The target is a DUF3293 domain-containing protein from Chloroflexota.

Target sequence: MSKLHAFITASMTTRYTLETPDGRQLTLSIGISNAELDSLLLQHQAKCYAYMTAFNPQSTTLSTVENEQRHQQLCSELDQRGFRYLTGKAIPDTGEWEPETCVFVFDMPHSVVLELCQAYAQDGAVVGAFESVPKLMFTNPKLLEEFRILLNDGNRLN

Starting minibinder sequence: MEKFIKIKDEDIFPGFLEINPKLDLEGKIYYVIKVVEEDKNGNEKIIAASIMTEDEFKKFLKRR

Predicted complex (target, then binder):
Amino acid sequence: MSKLHAFITASMTTRYTLETPDGRQLTLSIGISNAELDSLLLQHQAKCYAYMTAFNPQSTTLSTVENEQRHQQLCSELDQRGFRYLTGKAIPDTGEWEPETCVFVFDMPHSVVLELCQAYAQDGAVVGAFESVPKLMFTNPKLLEEFRILLNDGNRLN
Amino acid sequence: MEKFIKIKDEDIFPGFLEINPKLDLEGKIYYVIKVVEEDKNGNEKIIAASIMTEDEFKKFLKRR
């Protein structure tokens, strides 16, 4: 099947966790309201967020050392740009791949999310806002058009 | 130089997949799925939408 199906399937069968500053774990679910997440945003006076990884560019598995170096590079870039962020992990429900270290970044504009995903060769990120549900962002417009076609022509559009 | 600027051109917009689980009148789960595009001003436009039963959504997530 297409890279689009694989990307969406992985994204929908993944737990997106983050560590709050008080040491608790919070989990994001695409399409589901999260009052604890809204409280976290309020506590940090943030309006929106992005959740992304530097691991495994182009969905190609790298070594642990290489992935950690990429993660540290992303964190350094966030620090240099003055973004506030928390650490998290994207964990597959089925265990078919190793958990990916991620960042939960406060108040990152969608244009910067796009820029960083492209720089780290990621096909997308999870984004959201206060009192909204998390949603999947595509950074490749061809994937978005493929999905639109699948929804209109697919097994179920009627 | 121009190729770099064209890659960052205004024509490259982020896209979003919104998936909203819902309950029907009988309490069965179904999914409202929207493909959304964001314009230069941050306004969202729905460019495709679908409603899937739970079984259809699981099948959609799996290979044929």

Nothing here has been tested at the bench: all structures and effects on binding are computed predictions.

## Design 1: positions 56 and 60

Tyrosine in place of Glu56 and alanine in place of Phe60, both in the binder's second helix, are expected to reduce affinity. Glu56 has no stable contact, but Phe60 rests against the target's His5 and Phe147. The variant cannot be placed reliably, perhaps because alanine leaves that surface uncovered. The starting design remains the current lead.

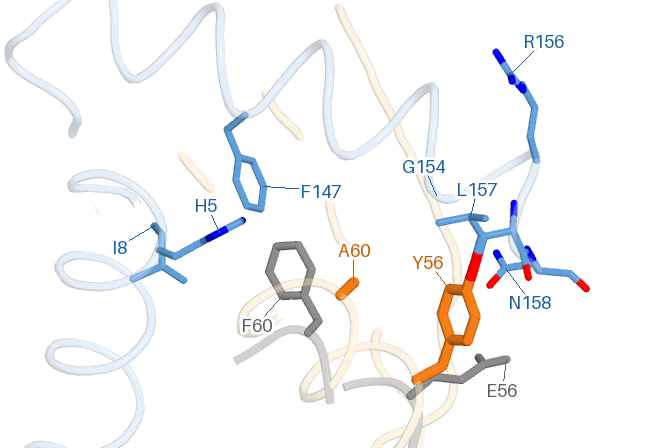
Ala60 and Tyr56 near target residues including His5, Ile8 and Phe147, with old side chains gray, new ones orange and the target's blue. Here and below, any dashes link polar atoms that lie close in one sampled model; the text goes by what most predictions agree on, which may be fewer bonds.

## Design 2: positions 20 and 36

Valine in place of Asn20 (first strand) and isoleucine in place of Val36 (second strand) make a far better predicted binder. Like asparagine, Val20 only grazes the target's Gly31 and Val133; Ile36 newly brushes its Leu144. Nearby, binder Pro21 gains target Ile32, while Glu18 gains target Val133 and loses its salt bridge to Lys135. Valine's preference for strands may steady this edge, though the changes are not separated. Both enter the current lead.

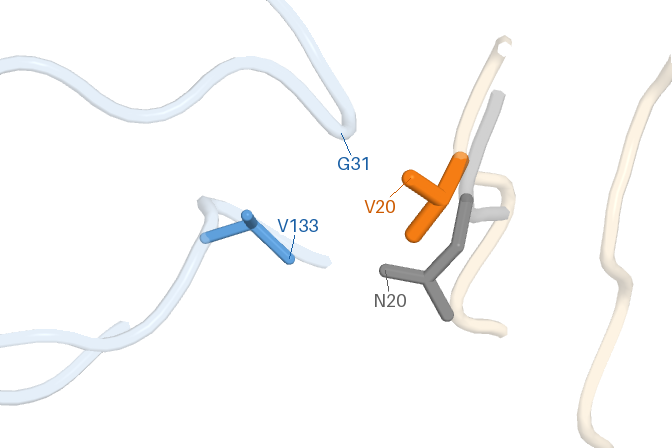
Val20 in place of Asn20, with target Gly31 and Val133.

## Design 3: positions 14 and 57

Valine in place of loop residue Pro14, with aspartate in place of second-helix Phe57, is predicted to be very harmful. Val14 still packs against target Met137, but Asp57 loses the ring's light touch on target Ile8. The binder shifts, and its Phe60 leaves target Phe147. A charge beside this nonpolar patch is a plausible cause.

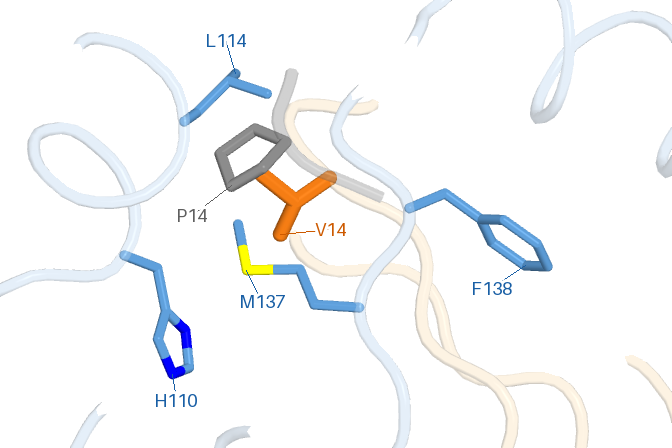
Val14 in place of Pro14, with target His110, Leu114, Met137 and Phe138.

## Design 4: positions 21 and 61

Aspartate in place of Pro21 (first strand) and isoleucine in place of Leu61 (second helix) are expected to hurt badly. In the current lead, Pro21 lies against the target's Gly31 and Ile32, and Leu61 against its Ile8. No dependable pose emerges. Aspartate may suit that nonpolar spot poorly, and isoleucine favors helices less than leucine does.

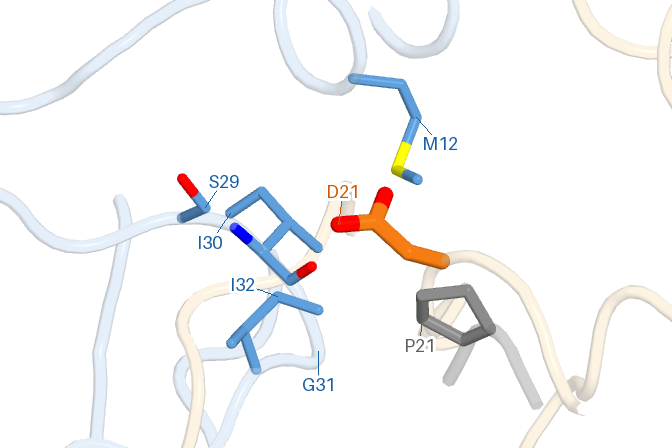
Asp21 laid onto the earlier pose, near target Met12, Gly31 and Ile32.

## Design 5: positions 5 and 62

Phenylalanine in place of Ile5 (first helix) and glutamate in place of Lys62 (second helix) are expected to enhance affinity. Neither residue at position 5 holds a target contact. Glu62, unlike lysine, reaches target His5, as does the Leu61 side chain in the shifted pose. Better coverage of that histidine may explain the gain. This design becomes the current lead.

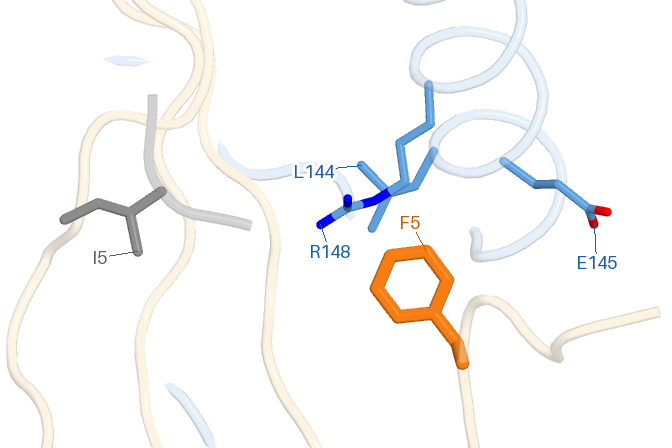
Phe5 in place of Ile5, with target Leu144, Glu145 and Arg148 and the old binder laid onto the new pose.

## Design 6: positions 18 and 57

With lysine in place of Glu18 and histidine in place of Phe57, the design is a much poorer predicted binder. First-strand Glu18 sits against the target's Val133 and Lys135, and Phe57 now packs against its Ile8. The variant's placement is uncertain. Lysine could repel target Lys135, while histidine brings polarity to a hydrophobic contact.

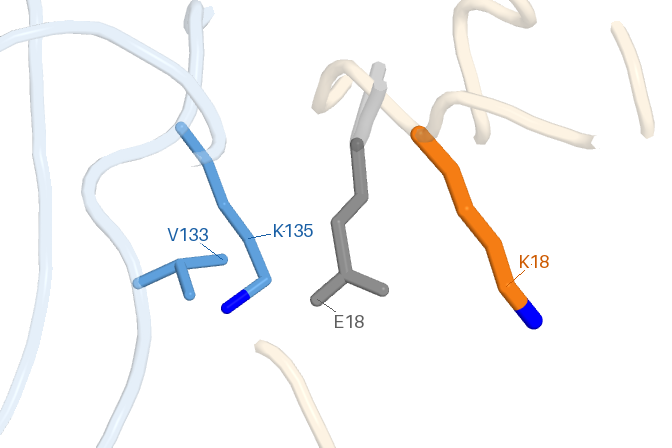
Lys18 in place of Glu18, with target Val133 and Lys135.

## Design 7: positions 17 and 62

Tyrosine in place of Leu17 and glutamine in place of Glu62 are predicted to be strongly harmful. Leu17, in the first strand, pairs its backbone with target Leu136 and nestles among target Ile8, Phe138 and Phe147; Glu62 touches target His5. No credible complex results, possibly because a larger, hydroxyl-bearing ring fits the leucine's pocket badly.

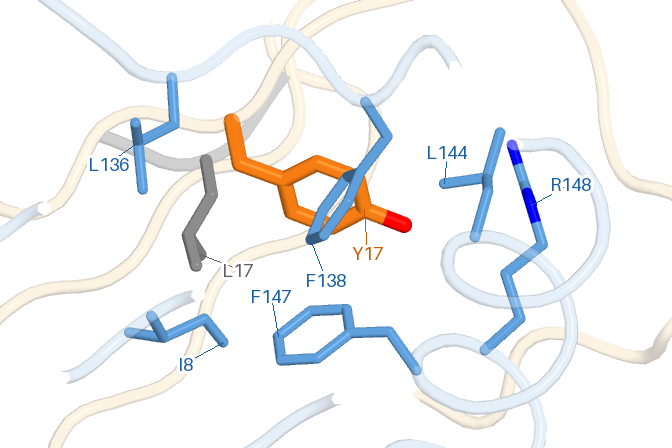
Tyr17 laid onto the earlier pose, among target residues including Ile8, Leu136, Phe138 and Phe147.

## Design 8: positions 4 and 62

Glycine in place of Phe4 and aspartate in place of Glu62 are expected to hurt. The shorter acid no longer reaches target His5, and the pose moves. Position 4 has no lasting target contact either way, but glycine may loosen the binder's first helix.

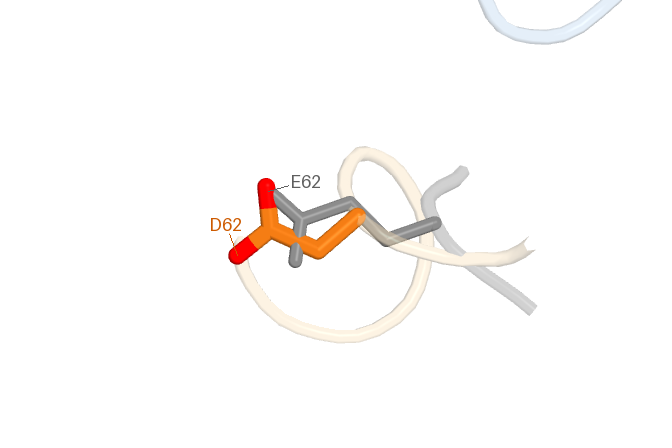
Asp62 in place of Glu62, with the old binder laid onto the new pose and no target residue near enough to draw.

## Design 9: positions 16 and 48

Valine in place of Phe16 (first strand) and glutamine in place of Ala48 (third strand) give a poorer predicted binder. Valine keeps the target's Val127, Lys135 and Met137 but falls short of its His110. Gln48 reaches target Leu151, where alanine has no firm contact, yet this apparently does not offset losing the ring.

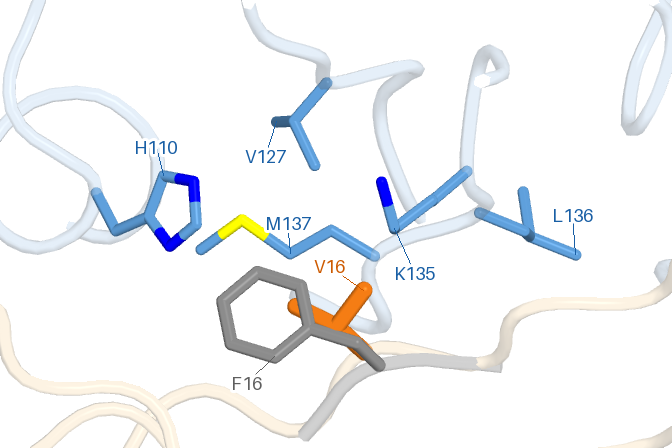
Val16 in place of Phe16, with target His110, Val127, Lys135, Leu136 and Met137.

## Design 10: positions 5 and 61

Isoleucine in place of both Phe5 and Leu61 is expected to reduce affinity. Position 5 stays away from the target. Leu61 packs against the target's His5 and Ile8, whereas Ile61 merely skims its Ile8 and Thr9 in a shifted pose. Leucine's shape may fit better here, though undoing the earlier Phe5 change could also matter.

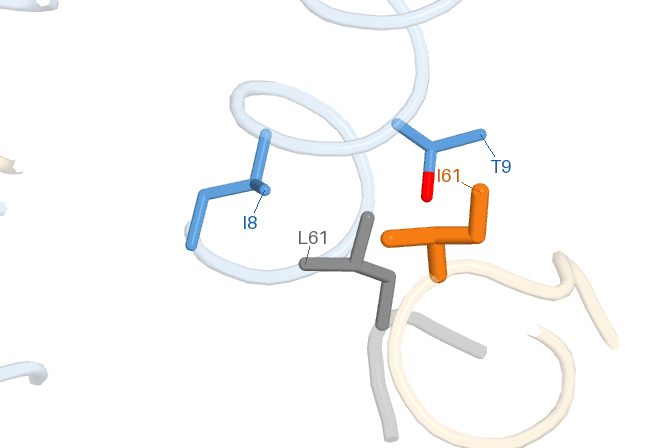
Ile61 in place of Leu61, with target Ile8 and Thr9 and the old binder laid onto the new pose.

## Design 11: positions 5 and 57

Methionine in place of Phe5 and serine in place of Phe57 are expected to reduce affinity sharply. Met5 also stays clear of the target, while Ser57 gives up target Ile8. The binder moves, and its Leu61 and Glu62 leave target His5. Every replacement of Phe57 so far accompanies a large predicted loss, suggesting that its hydrophobic bulk matters, although none is tested alone.

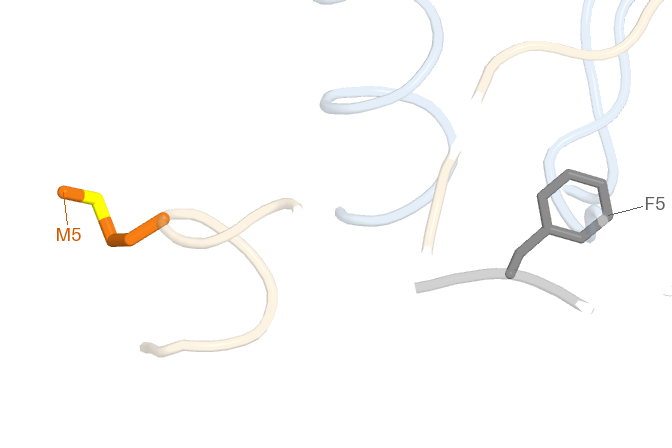
Met5 in place of Phe5, with the old binder laid onto the new pose and no target residue near enough to draw.

## Design 12: positions 17 and 19

Alanine in place of Leu17 and valine in place of Ile19, both in the first strand, are predicted to be very harmful. Ala17 keeps target Phe147 but loses packing against Ile8 and Phe138; Val19 retains target Met12. The strand pairing slips: target Phe138 now hydrogen-bonds to binder residue 17 instead of 15, and target Leu136 to 19 instead of 17. Together with the tyrosine result, this suggests that Leu17's fit holds the strand in register.

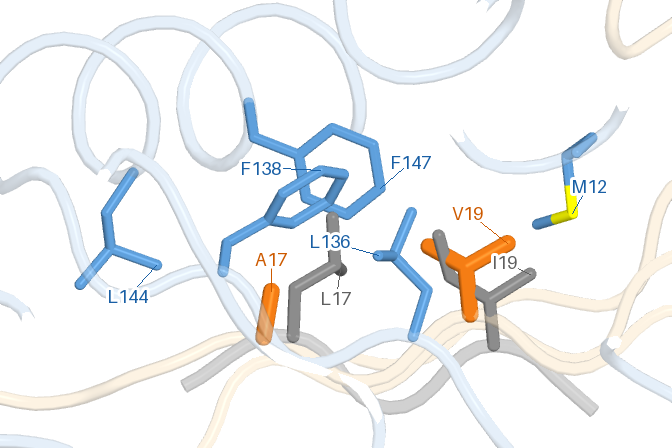
Ala17 and Val19 with target Met12, Leu136, Phe138, Leu144 and Phe147, the old binder laid onto the new pose.

## Design 13: positions 12 and 63

Serine in place of Ile12 (loop) and glutamate in place of Arg63 (second helix) are expected to hurt. Ser12 brushes target Leu114, where isoleucine has no settled contact. Arg63 packs against target Leu157, but Glu63 only grazes target His5, which binder Glu62 leaves as the pose shifts. Weaker packing at the helix end may be responsible.

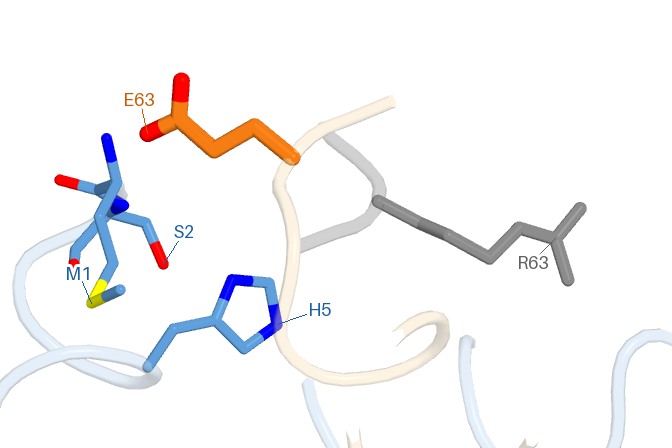
Glu63 in place of Arg63, with target Met1, Ser2 and His5 and the old binder laid onto the new pose.

## Design 14: positions 15 and 37

Valine in place of Gly15 (first strand) and proline in place of Glu37 (second strand) are predicted to be harmless, with no clear gain. Val15 preserves the backbone bond to target Phe138 and adds packing against it and Leu144. Pro37 forfeits a salt bridge to target Arg148. The effects may cancel, and neither change is kept.

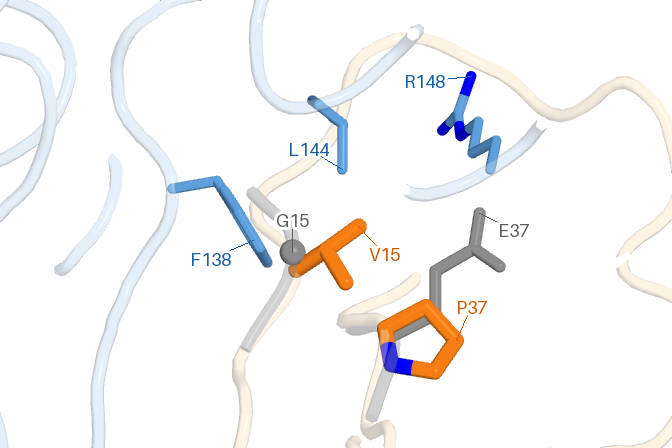
Val15 and Pro37 with target Phe138, Leu144 and Arg148.

## Design 15: positions 16 and 64

Tyrosine in place of both Phe16 and the terminal Arg64 yields a far poorer predicted binder. Tyr16 hydrogen-bonds to target His110 and keeps Met137, but abandons Val127 and Lys135. Tyr64 adds a hydrogen bond to target Glu146, which arginine packs against. The strand pairing slips again, with binder Leu17 bonding to target Phe138 instead of Leu136. The new polar contacts seem poor compensation for that displacement.

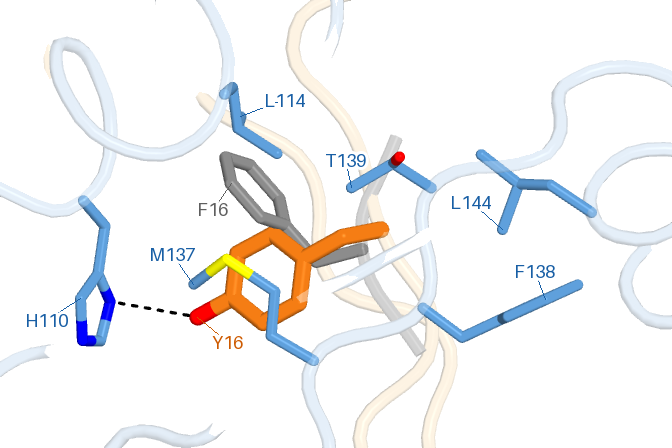
Tyr16 near target His110, Leu114, Met137 and Phe138, with the old binder laid onto the new pose.

## Design 16: positions 60 and 64

Leucine in place of Phe60 and serine in place of Arg64 are predicted to be helpful. Leu60 holds the target's Phe147 and Leu150 while releasing its Leu151. Ser64 leaves target Glu146 to hydrogen-bond with Ser2 and pack against Leu4. In the adjusted pose, binder Ile33 gains target Phe147, and binder Ile12 gains target Pro141. Smaller side chains may let the binder settle more closely, though either change could be responsible. Both join the current lead.

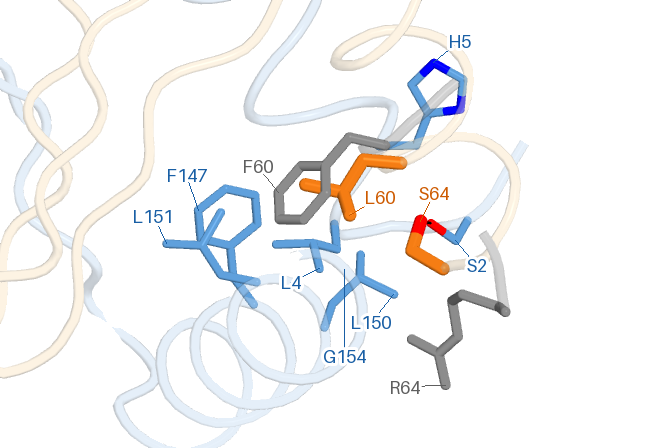
Leu60 and Ser64 near target Ser2, Leu4, Phe147, Leu150 and Leu151.

## Design 17: positions 35 and 48

Leucine in place of Val35 (second strand) and glutamine in place of Ala48 (third strand) are expected to leave affinity about the same. Leu35 keeps target Arg148 but loses Leu144 and Phe147. Where alanine rests against Arg148, Gln48 hydrogen-bonds to the target backbone at Arg148 and Asn152 and packs against Leu151. Gain and loss plausibly balance, so the current lead stands.

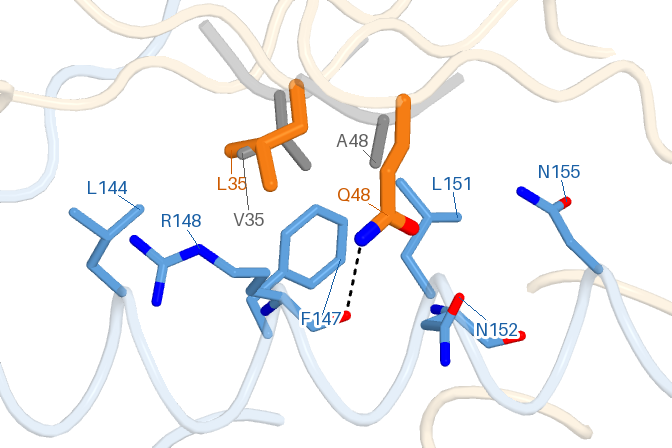
Leu35 and Gln48 with target Leu144, Phe147, Arg148, Leu151, Asn152 and Asn155.

## The resulting binder

Design 16 is the best overall, a far better predicted binder than the start, with a confidently modelled interface. It carries Phe5, Val20, Ile36, Leu60, Glu62 and Ser64.

Final sequence: MEKFFKIKDEDIFPGFLEIVPKLDLEGKIYYVIKVIEEDKNGNEKIIAASIMTEDEFKKLLERS

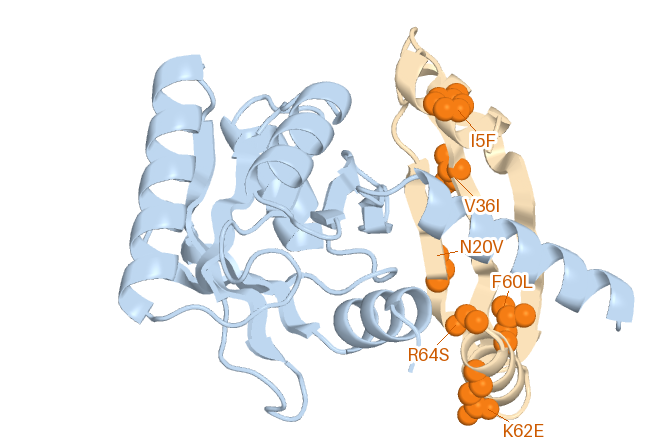
The final complex, with the target pale blue, the binder pale orange and side chains that differ from the start as orange spheres.

## What the target wants

The predictions favor a binder strand paired with the target's own, Gly15 to target Phe138 and Leu17 to target Leu136. Position 17 appears to need leucine's size among target Ile8, Phe138 and Phe147, and position 16 a phenylalanine spanning target His110, Val127, Lys135 and Met137. Along the same edge, they favor Glu18 beside target Lys135, Ile19 against target Met12, valine at 20 and Pro21 against target Ile32.

The target's helices favor hydrophobic partners: Ile33, Val35, Phe57, Leu60 and Leu61 all surround its Phe147, with a small polar residue at 64 reaching its N-terminus. Positions 15 and 48 appear to have room for larger side chains, without a demonstrated benefit.

Because every design pairs two changes, single-position preferences remain inferences. The predictions argue against polar residues at 57, lysine at 18, aspartate at 21, alanine at 60, isoleucine at 61, and either shrinking 16 and 17 or putting tyrosine there, especially when the strand slips out of register.